# Fitting an antibody to the Klausavirus head-to-tail stopper

This site on the Klausavirus head-to-tail stopper mixes greasy tryptophan rings with glutamines and exposed backbone. A binder has to cover the rings while giving the polar groups partners to replace the water they lose.

Target: MTTMAEYKTEPRKASELKTGDIVHTWQLRVRVNEVKSARAYGQEEDLKREGHPPLVFWTVGTVLNLEEAKEAGFPASWCGSDGDGNPTWQVQSNDRSTWAVEV

Starting antibody Fv: VH: QVQLVQSGAEVKKPGASVKVSCKASGYTFTYYIMHWVRQAPGQGLEWMGYIYPRLGTIKYNEKFKGKATMTSDTSASTAYMELSSLRSDDTAVYYCARSFGQHFYLDYWGQGTTVTVSS VL: DIVMTQSPSTLSASVGDRVTITCKASQSIIFYLAWYQQKPGKAPKLLISDASKLESGVPSRFSGSGSGTEFTLTISSLQPDDFATYFCQQAFSFRVTFGQGTKLEIK

A model of the two together, with the target as the first chain:
């Protein structure tokens, strides 16, 4: 059984996420699906001044380790589900933030 | 220019309730998560939960379920936290603080609201 | 819950000193770590996010390092404005937790 702690990760900006990437967040392993973007309302000027795209990036990804996360106390009811019943989780941020992505 | 202005200090008796407000300005209220954090005398910071006005999502730290009720009024750019059945160990400073997205880094904080519960 | 343990609890130092405050997590939080400064009677102020990213407007004498379970906040040349209590905070878990704080006092 491969636990979350056994995976090696590297930092990635939200704008660098690709379909199939596996993000570690909130004690979840989340496989990225289609990455979407929109204007970062309320933050556009600050992001531009800091040299970041004035955008928010997100995906509704697939949770790969829900049973492990539940054992750590994660409330499974916080997840969504896809059309096949797989647990989902929304991953979102602007480019100030860095995600831990499996390598 | 981002400001979070909280309601004033409260002195309450055990068994009473209190509702603390946090008025936001200088940013689009619904696009940021509003957290509540308490700091009891002689203790550190303790996260109580959050409300995300854009999605209507409210999540509580399990320790405070049943004690705290978080709400917001998006038309007033204001978040609220009500504490019920107050006890003396609810005496603390209560802060609102915001974050963006799921990286819970609290970049702006309200000035704090002191709630004192004494007989 | 992920327990964040800071050391030392109190640190006495003089202006111009290099100081280091440590924070240990009870399990790996990767790099999802913030540092806050709090002065008496005031709200905390975010200094560092993602273990090492300096927040806008924070003096460059502040730096953070570490990953996994051990993290440090360093002030390279202490200034009078830096005497305060410092807290670490993990953002890896669905439940945010803070360290108990390190009080930095003038010697």
């Amino acid at each position: 059984m491969t636990t979350m702690a056994e995976y090696k990760t590297e930092p990635r900006k939200a704008s660098e996420l690709k379909t199939g990437d596996i993000v570690h967040t909130w004690q979840l392993r989340v496989r990225v699906n289609e990455v979407k973007s929109a204007r970062a309302y309320g933050q556009e000027e600050d992001l531009k001044r800091e040299g970041h795209p004035p955008l928010v990036f997100w995906t509704v990804g697939t949770v790969l380790n829900l049973e492990e996360a539940k054992e750590a106390g994660f409330p499974a009811s916080w997840c969504g589900s896809d059309g096949d019943g797989n647990p989902t989780w929304q991953v979102q941020s602007n480019d100030r933030s860095t995600w831990a992505v499996e390598v | 220019q981002v400001q979070l202005v909280q309601s004033g200090a409260e002195v309450k008796k055990p068994g009473a309730s209190v509702k603390v407000s946090c008025k936001a300005s200088g940013y689009t209220f619904t696009y940021y998560i509003m957290h509540w954090v308490r700091q009891a005398p002689g203790q550190g910071l303790e996260w109580m939960g959050y409300i995300y006005p854009r999605l209507g999502t409210i999540k509580y730290n399990e320790k405070f379920k049943g004690k705290a009720t978080m709400t917001s009024d998006t038309s007033a750019s204001t978040a609220y936290m009500e504490l019920s059945s107050l006890r003396s160990d609810d005496t603390a400073v209560y802060y609102c603080a915001r974050s963006f997205g799921q990286h819970f880094y609290l970049d702006y904080w309200g000035q704090g609201t002191t709630v004192t519960v004494s007989s | 819950d992920i327990v964040m343990t800071q050391s030392p609890s109190t640190l006495s130092a003089s202006v111009g000193d290099r100081v280091t405050i440590t924070c240990k997590a009870s399990q790996s939080i990767i790099f999802y770590l913030a540092w806050y400064q709090q002065k008496p009677g005031k709200a905390p102020k975010l200094l560092i996010s993602d273990a090492s990213k300096l927040e806008s407007g924070v003096p460059s004498r502040f730096s953070g390092s570490g990953s996994g379970t051990e993290f440090t906040l360093t002030i390279s040349s202490l200034q009078p404005d830096d005497f305060a209590t410092y807290f670490c905070q993990q953002a890896f878990s669905f439940r945010v937790t803070f360290g108990q704080g390190t009080k930095l006092e003038i010697k």

All structures and binding effects here are computed, not measured. Each variant is compared with the parent, the best design so far. Numbering is sequential along each chain. Antibody residues are marked heavy or light, and all others are the target's.

## 1. Light Phe94 to Met

In CDR-L3, light Phe94 nestles among Trp26, Gln27, Gly73, Phe74, Pro75 and Trp78. Does methionine make a better binder?

Prediction: No, a far poorer one. Methionine loses Gln27 and Gly73, and neighbouring hydrogen bonds to Gln27 disappear. The rigid ring probably braces this loop.

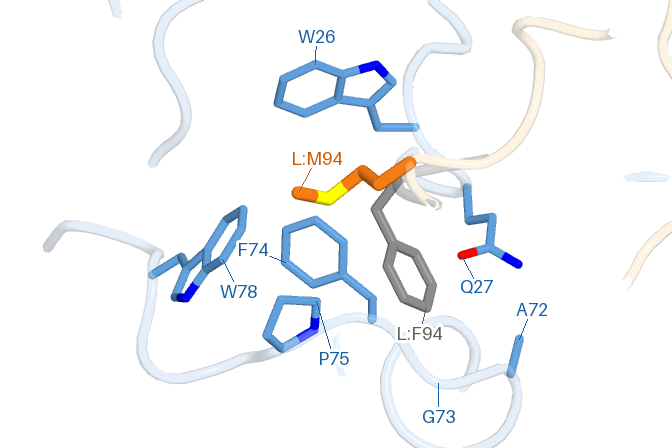
Light Phe94 (gray) to Met (orange), with target residues including Trp26 and Trp78 in blue. Only one of the repeated predictions is pictured each time, with dashes for its possible hydrogen bonds; the text counts only contacts that most of the models share.

## 2. Heavy Phe100 to Leu; light Tyr32 to Leu, Asp50 to Lys, Ser93 to Ala

Heavy Phe100 covers Val56, Ser93 and Asn94. Light Tyr32 hydrogen-bonds to His24 and Ala100, light Asp50 to Thr98, and light Ser93 to Gln27. Would these swaps hurt binding?

Prediction: Yes, severely. No reliable pose emerges, so the loss of those hydrogen bonds is only a plausible cause.

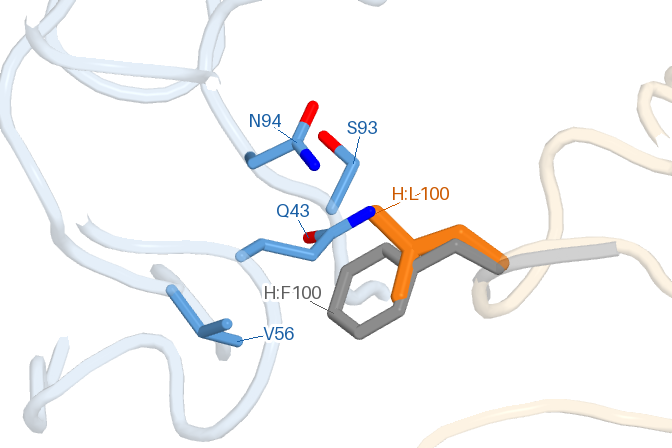
Heavy Phe100 to Leu, overlaid on the parent's pose near Val56 and Asn94.

## 3. Heavy Lys59 to Ile, Gln102 to Tyr; light Ile30 to Tyr, Ser93 to Met

Heavy Lys59 touches Trp78, and heavy Gln102 bonds to Trp26, Gln90 and Gln92. Light Ile30 meets His24 and Ala100, and light Ser93 meets Gln27. How do the swaps affect binding?

Prediction: Very unfavourably. The antibody cannot be placed with confidence. The larger side chains may crowd the interface, but none can be singled out.

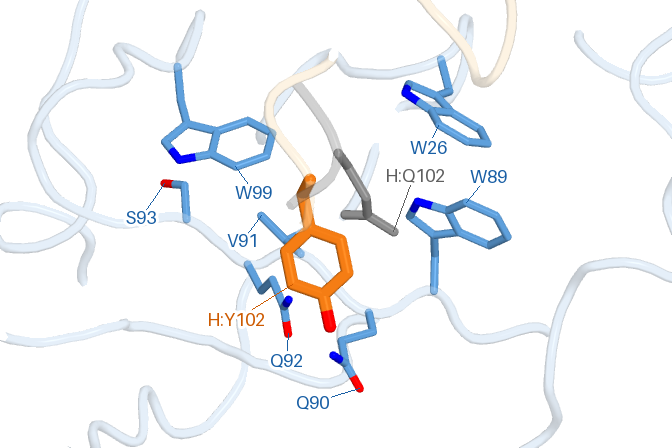
Heavy Gln102 to Tyr, overlaid on the parent's pose near Trp26 and Gln92.

## 4. Heavy Tyr31 to Ile

Heavy Tyr31, in CDR-H1, rests against Tyr41. Where does isoleucine land relative to the parent?

Prediction: Above it, making this the new parent. Isoleucine only grazes Tyr41, Gln43 and Gln92. Heavy Gln102 gains contact with Val91, but CDR-H3 loses hydrogen bonds, so the contacts don't readily explain the gain.

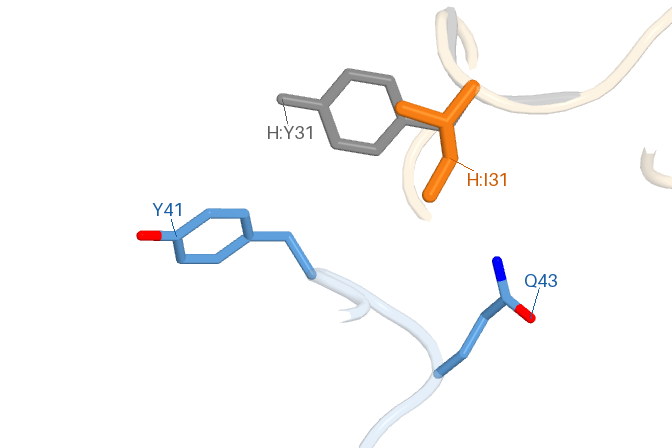
Heavy Tyr31 to Ile beside Tyr41 and Gln43.

## 5. Heavy Ile31 to Phe

Heavy Ile31 makes only those glancing contacts. What does phenylalanine mean for binding?

Prediction: Reduced binding, although the ring restores packing against Tyr41. With both aromatics trailing isoleucine, a smaller aliphatic side chain seems to fit better.

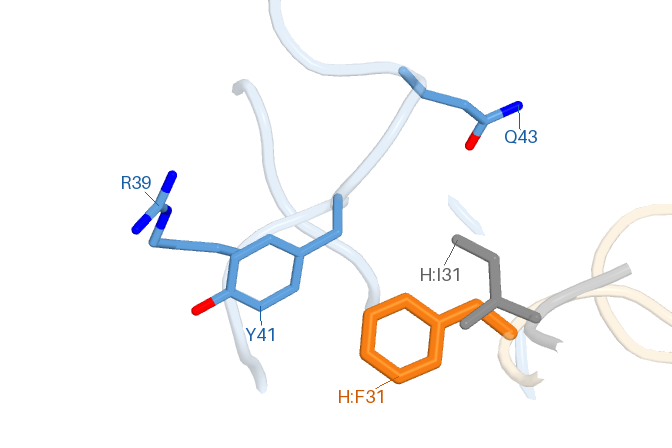
Heavy Ile31 to Phe near Arg39, Tyr41 and Gln43.

## 6. Heavy Ile31 to Tyr; light Lys53 to Tyr

Heavy Ile31 skims Tyr41, while light Lys53, in CDR-L2, bonds to the Arg96 backbone. Do two tyrosines bind better?

Prediction: No, much worse. Heavy Tyr31 regains Tyr41, but light Tyr53 loses Arg96 and only brushes His52. The first swap undoes an earlier gain, and the lost bond may add to the cost.

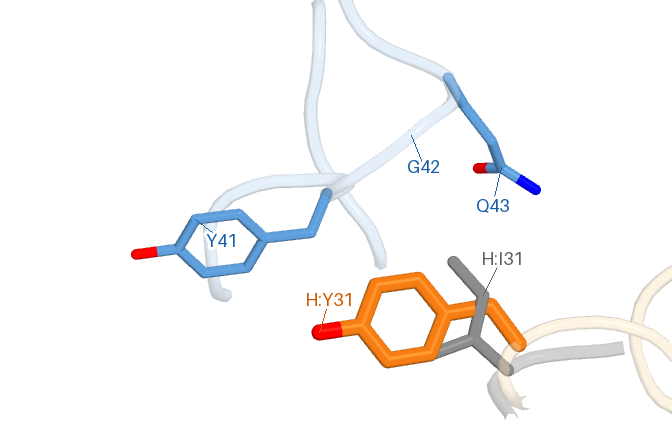
Heavy Ile31 to Tyr near Tyr41, Gly42 and Gln43.

## 7. Heavy Tyr52 to His, Gln102 to Glu; light Gln27 to Asn, Asp50 to Asn

Heavy Tyr52 bonds to Gln92 and light Asp50 to Thr98. Heavy Gln102 lies against Trp26 and Val91, and light Gln27 grazes the target's Gln27. Would binding suffer?

Prediction: Yes, greatly. Heavy His52 and light Asn27 make no lasting contact, and light Asn50 drops the Thr98 bonds. Heavy Glu102 sits against Val91 and Trp99, where burying a charge may also be costly.

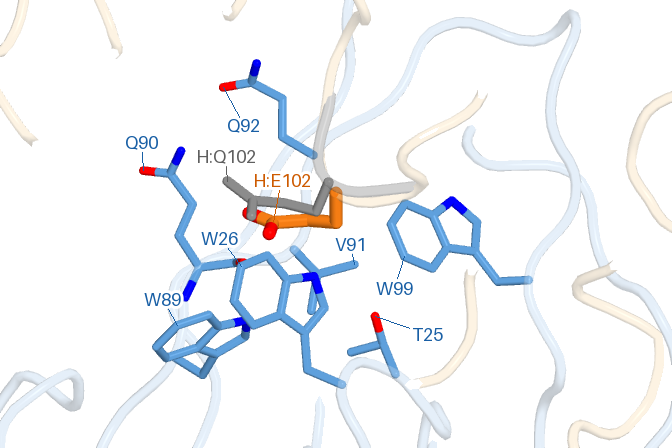
Heavy Gln102 to Glu among Trp26, Val91 and Trp99.

## 8. Light Ser93 to Thr

Light Ser93 touches and hydrogen-bonds to Gln27. What is the effect of an added methyl group?

Prediction: Neutral, so the parent stays. Threonine keeps the contact but loses the bond. New hydrogen bonds from CDR-H3 to Trp89 and Thr98 may compensate.

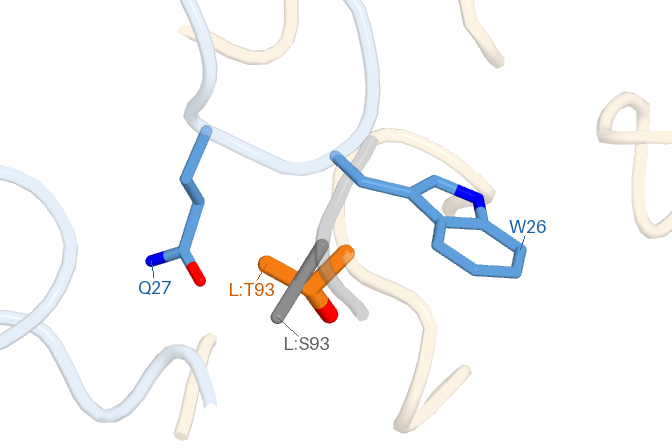
Light Ser93 to Thr beside Trp26 and Gln27.

## 9. Heavy Phe100 to Gln; light Phe92 to Trp

Heavy Phe100 spans Gln43, Val56 and Gln92 through Asn94. Light Phe92 touches Met4 and pairs its backbone with Trp26 and Gln27. Where does this variant land?

Prediction: Far below the parent. Heavy Gln100 trades broad packing for a bond to Ser97, while light Trp92 reaches His24 and Thr25 but loses the backbone pairing. Either loss could be responsible.

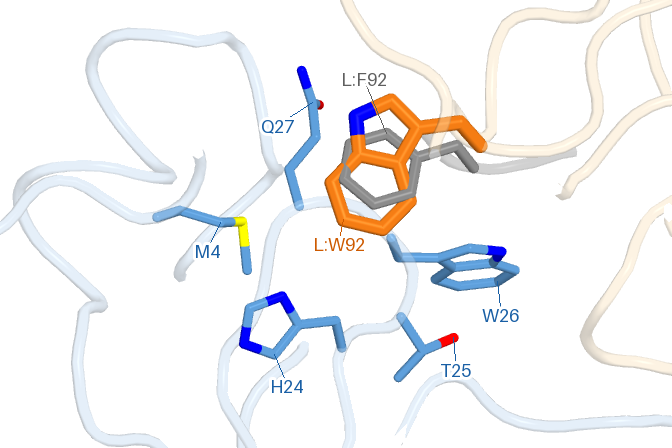
Light Phe92 to Trp near Met4, His24 and Gln27.

## 10. Heavy Gly101 to Ser; light Ser93 to Arg

Heavy Gly101 just reaches Gln92, and light Ser93 bonds to Gln27. What follows from enlarging both?

Prediction: Sharply reduced binding. Yet heavy Ser101 bonds to Ser97, and light Arg93 to Gln27 and Ala72. These contacts don't explain the drop, though CDR-H3 may need glycine's flexibility.

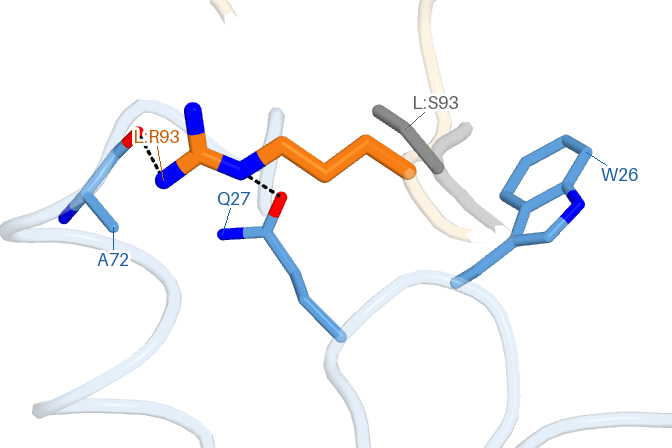
Light Ser93 to Arg near Trp26, Gln27 and Ala72.

## 11. Heavy Arg54 to Gln; light Lys53 to Ser, Ser93 to Arg, Phe94 to Tyr

Heavy Arg54 brushes Trp58 and Gln92. Light Lys53 bonds to Arg96, light Ser93 bonds to Gln27, and light Phe94 fills the patch around Phe74. Is this version a better binder?

Prediction: No, it is far poorer. Both bonds vanish, and light Tyr94 loses Gln27, Gly73 and Phe74, while heavy Gln54 stays peripheral. The added hydroxyl may suit that greasy patch poorly, though its effect isn't isolated.

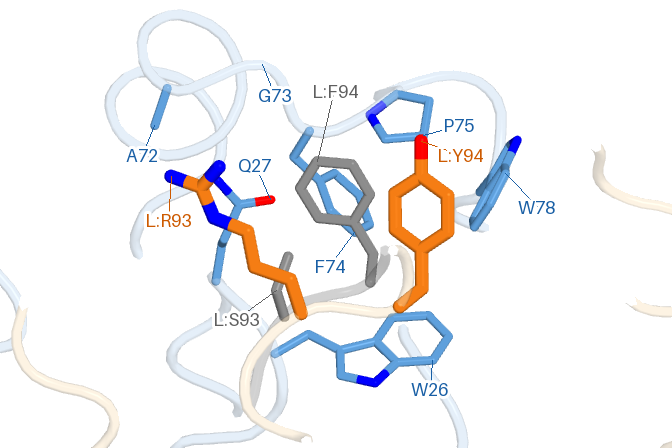
Light Phe94 to Tyr and light Ser93 to Arg near Trp26, Gln27 and Phe74.

## 12. Heavy Tyr52 to Phe; light Phe31 to His, Lys53 to Tyr, Phe92 to Val

Heavy Tyr52 bonds to Gln92 and light Lys53 to Arg96. Light Phe31 covers Pro11 and Thr98 through Ala100, and light Phe92 covers Met4 and Gln27. Would these swaps weaken binding?

Prediction: Yes. Light His31 gains bonds to Thr98 and light Tyr53 bonds to His52, but the Gln92 and Arg96 bonds go, and light Val92 loses the ring's packing. The new polar contacts apparently cannot repay those losses.

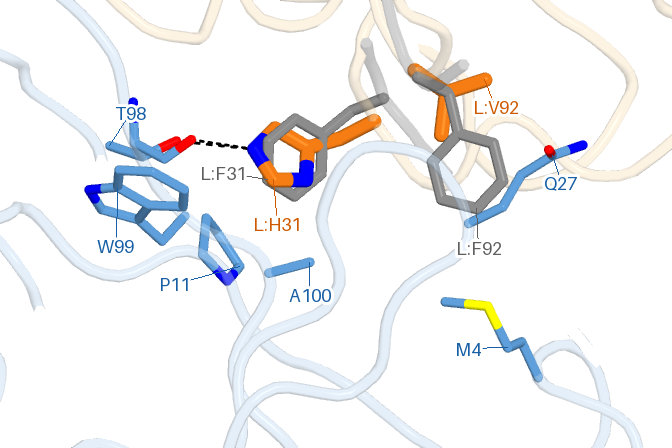
Light Phe31 to His and light Phe92 to Val near Met4, Pro11, Gln27 and Thr98.

## 13. Heavy His103 to Gln; light Ile29 to Val

Heavy His103, in CDR-H3, leans on Trp99, while light Ile29 has no stable target contact. How does binding respond?

Prediction: Favourably, and both swaps carry forward. Heavy Gln103 keeps Trp99 and bonds to Ser97 and the Thr98 backbone. Its flexible amide plausibly suits this polar stretch, although light Val29, still out of contact, could help indirectly.

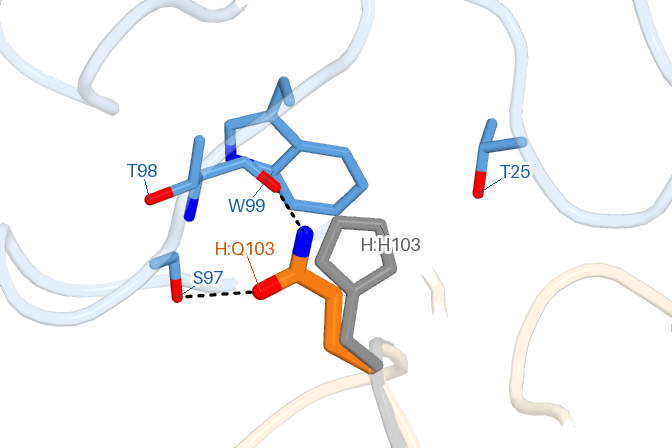
Heavy His103 to Gln beside Ser97, Thr98 and Trp99.

## 14. Light Tyr32 to His

In CDR-L1, light Tyr32 bonds to the backbones of His24 and Ala100. Where does histidine land?

Prediction: Far below the parent. Both bonds disappear, leaving only faint contacts. Histidine is probably too short to bridge the gap that tyrosine's hydroxyl spans.

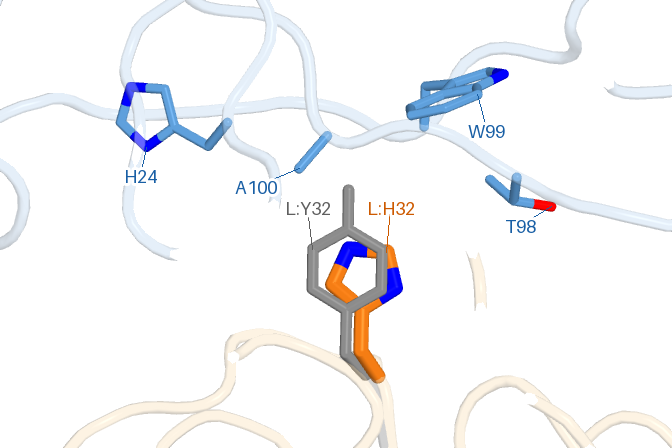
Light Tyr32 to His near His24 and Ala100.

## 15. Heavy Ile31 to Tyr, Thr57 to Leu

Heavy Ile31 skims Tyr41, Gln43 and Gln92, while heavy Thr57, in CDR-H2, makes no lasting contact. What is the consequence for binding?

Prediction: Reduced binding. Heavy Tyr31 gains a backbone bond to Gln92, and heavy Leu57 stays unengaged. Given variant 4, tyrosine is the likelier cause.

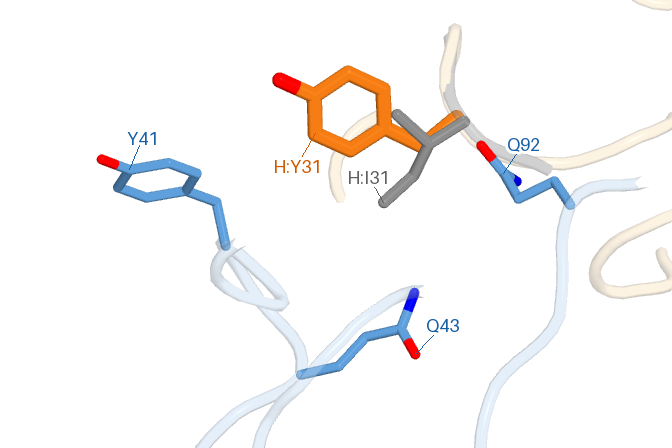
Heavy Ile31 to Tyr near Tyr41, Gln43 and Gln92.

## 16. Heavy Arg54 to Ala, Thr57 to Leu, Phe104 to Leu; light Arg95 to Ser

Heavy Phe104 presses on Trp26, and heavy Thr57 is unengaged. Heavy Arg54 grazes Trp58 and Gln92, as light Arg95 does Ala72 and Gly73. Is this variant a better binder?

Prediction: Yes, and it becomes the parent. Heavy Leu104 keeps Trp26, now joined by heavy Ile33, while heavy Leu57 and heavy Tyr50 reach Trp78. Neither arginine's replacement holds the target. Better nonpolar cover for the tryptophans may explain the gain, but no single swap can claim it.

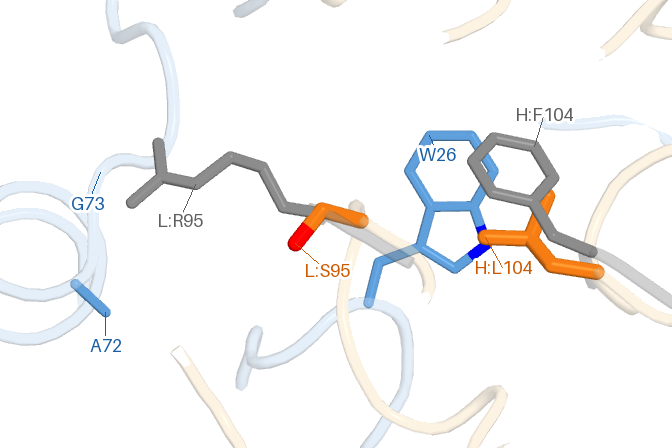
Heavy Phe104 to Leu and light Arg95 to Ser near Trp26, Ala72 and Gly73.

## 17. Heavy Tyr50 to Phe, Leu104 to Trp

Both residues touch Trp26, and heavy Tyr50 also meets Trp78. Would binding suffer?

Prediction: Yes, badly. Both replacements keep Trp26, but heavy Phe50 loses Trp78, and heavy Ile33 and heavy Tyr52 lose Trp26. The bulky indole may displace its neighbours, or the missing hydroxyl may matter.

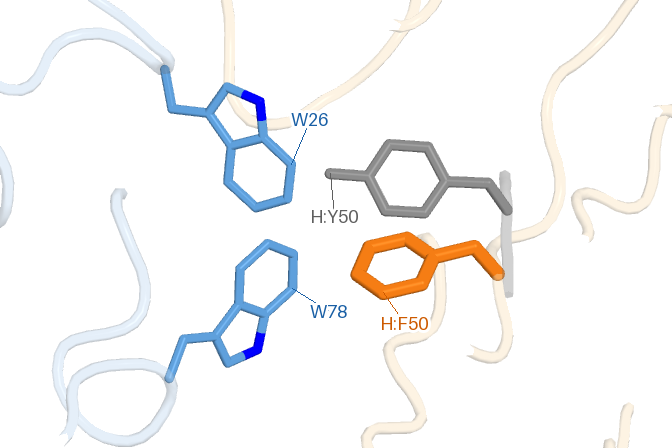
Heavy Tyr50 to Phe beside Trp26 and Trp78.

## What this target wants

Variant 16 is the best overall, predicted to bind far better than the start. It combines the swaps from variants 4, 13 and 16.

Final design: VH: QVQLVQSGAEVKKPGASVKVSCKASGYTFTIYIMHWVRQAPGQGLEWMGYIYPALGLIKYNEKFKGKATMTSDTSASTAYMELSSLRSDDTAVYYCARSFGQQLYLDYWGQGTTVTVSS VL: DIVMTQSPSTLSASVGDRVTITCKASQSVIFYLAWYQQKPGKAPKLLISDASKLESGVPSRFSGSGSGTEFTLTISSLQPDDFATYFCQQAFSFSVTFGQGTKLEIK

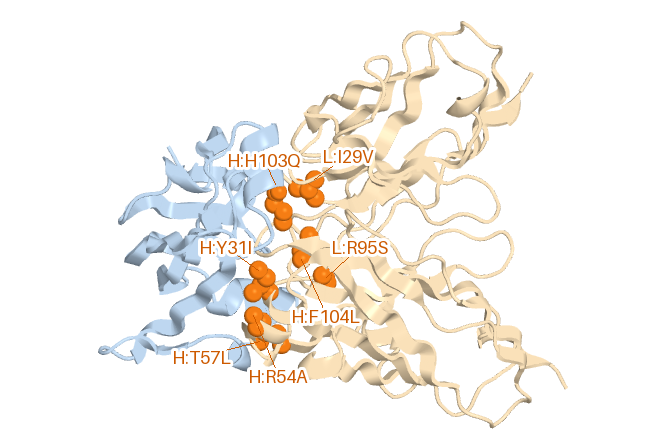
The final complex, with the target pale blue, the binder pale orange and side chains changed from the start as orange spheres.

The predictions favor snug hydrophobic cover around Trp26 and Trp78, supplied by light Phe94, heavy Tyr50 and aliphatic side chains at heavy 33, 57 and 104. Phenylalanines at heavy 100, light 31 and light 92 extend the packing, though they are only replaced alongside other swaps.

Polar groups do best where they reach their partners, most clearly light Tyr32 at the backbone of His24 and Ala100. The favored design also sets neutral glutamines at heavy 102 and 103 near Ser97, light Asp50 against Thr98, and a small hydroxyl residue at light 93 beside Gln27.

The predictions disfavor aromatics at heavy 31, methionine at light 94 and histidine at light 32. Less certainly, they argue against charge or bulk at heavy 102, tryptophan at heavy 104 and arginine at light 93. Extra hydrogen bonds alone are no guarantee of better predicted binding.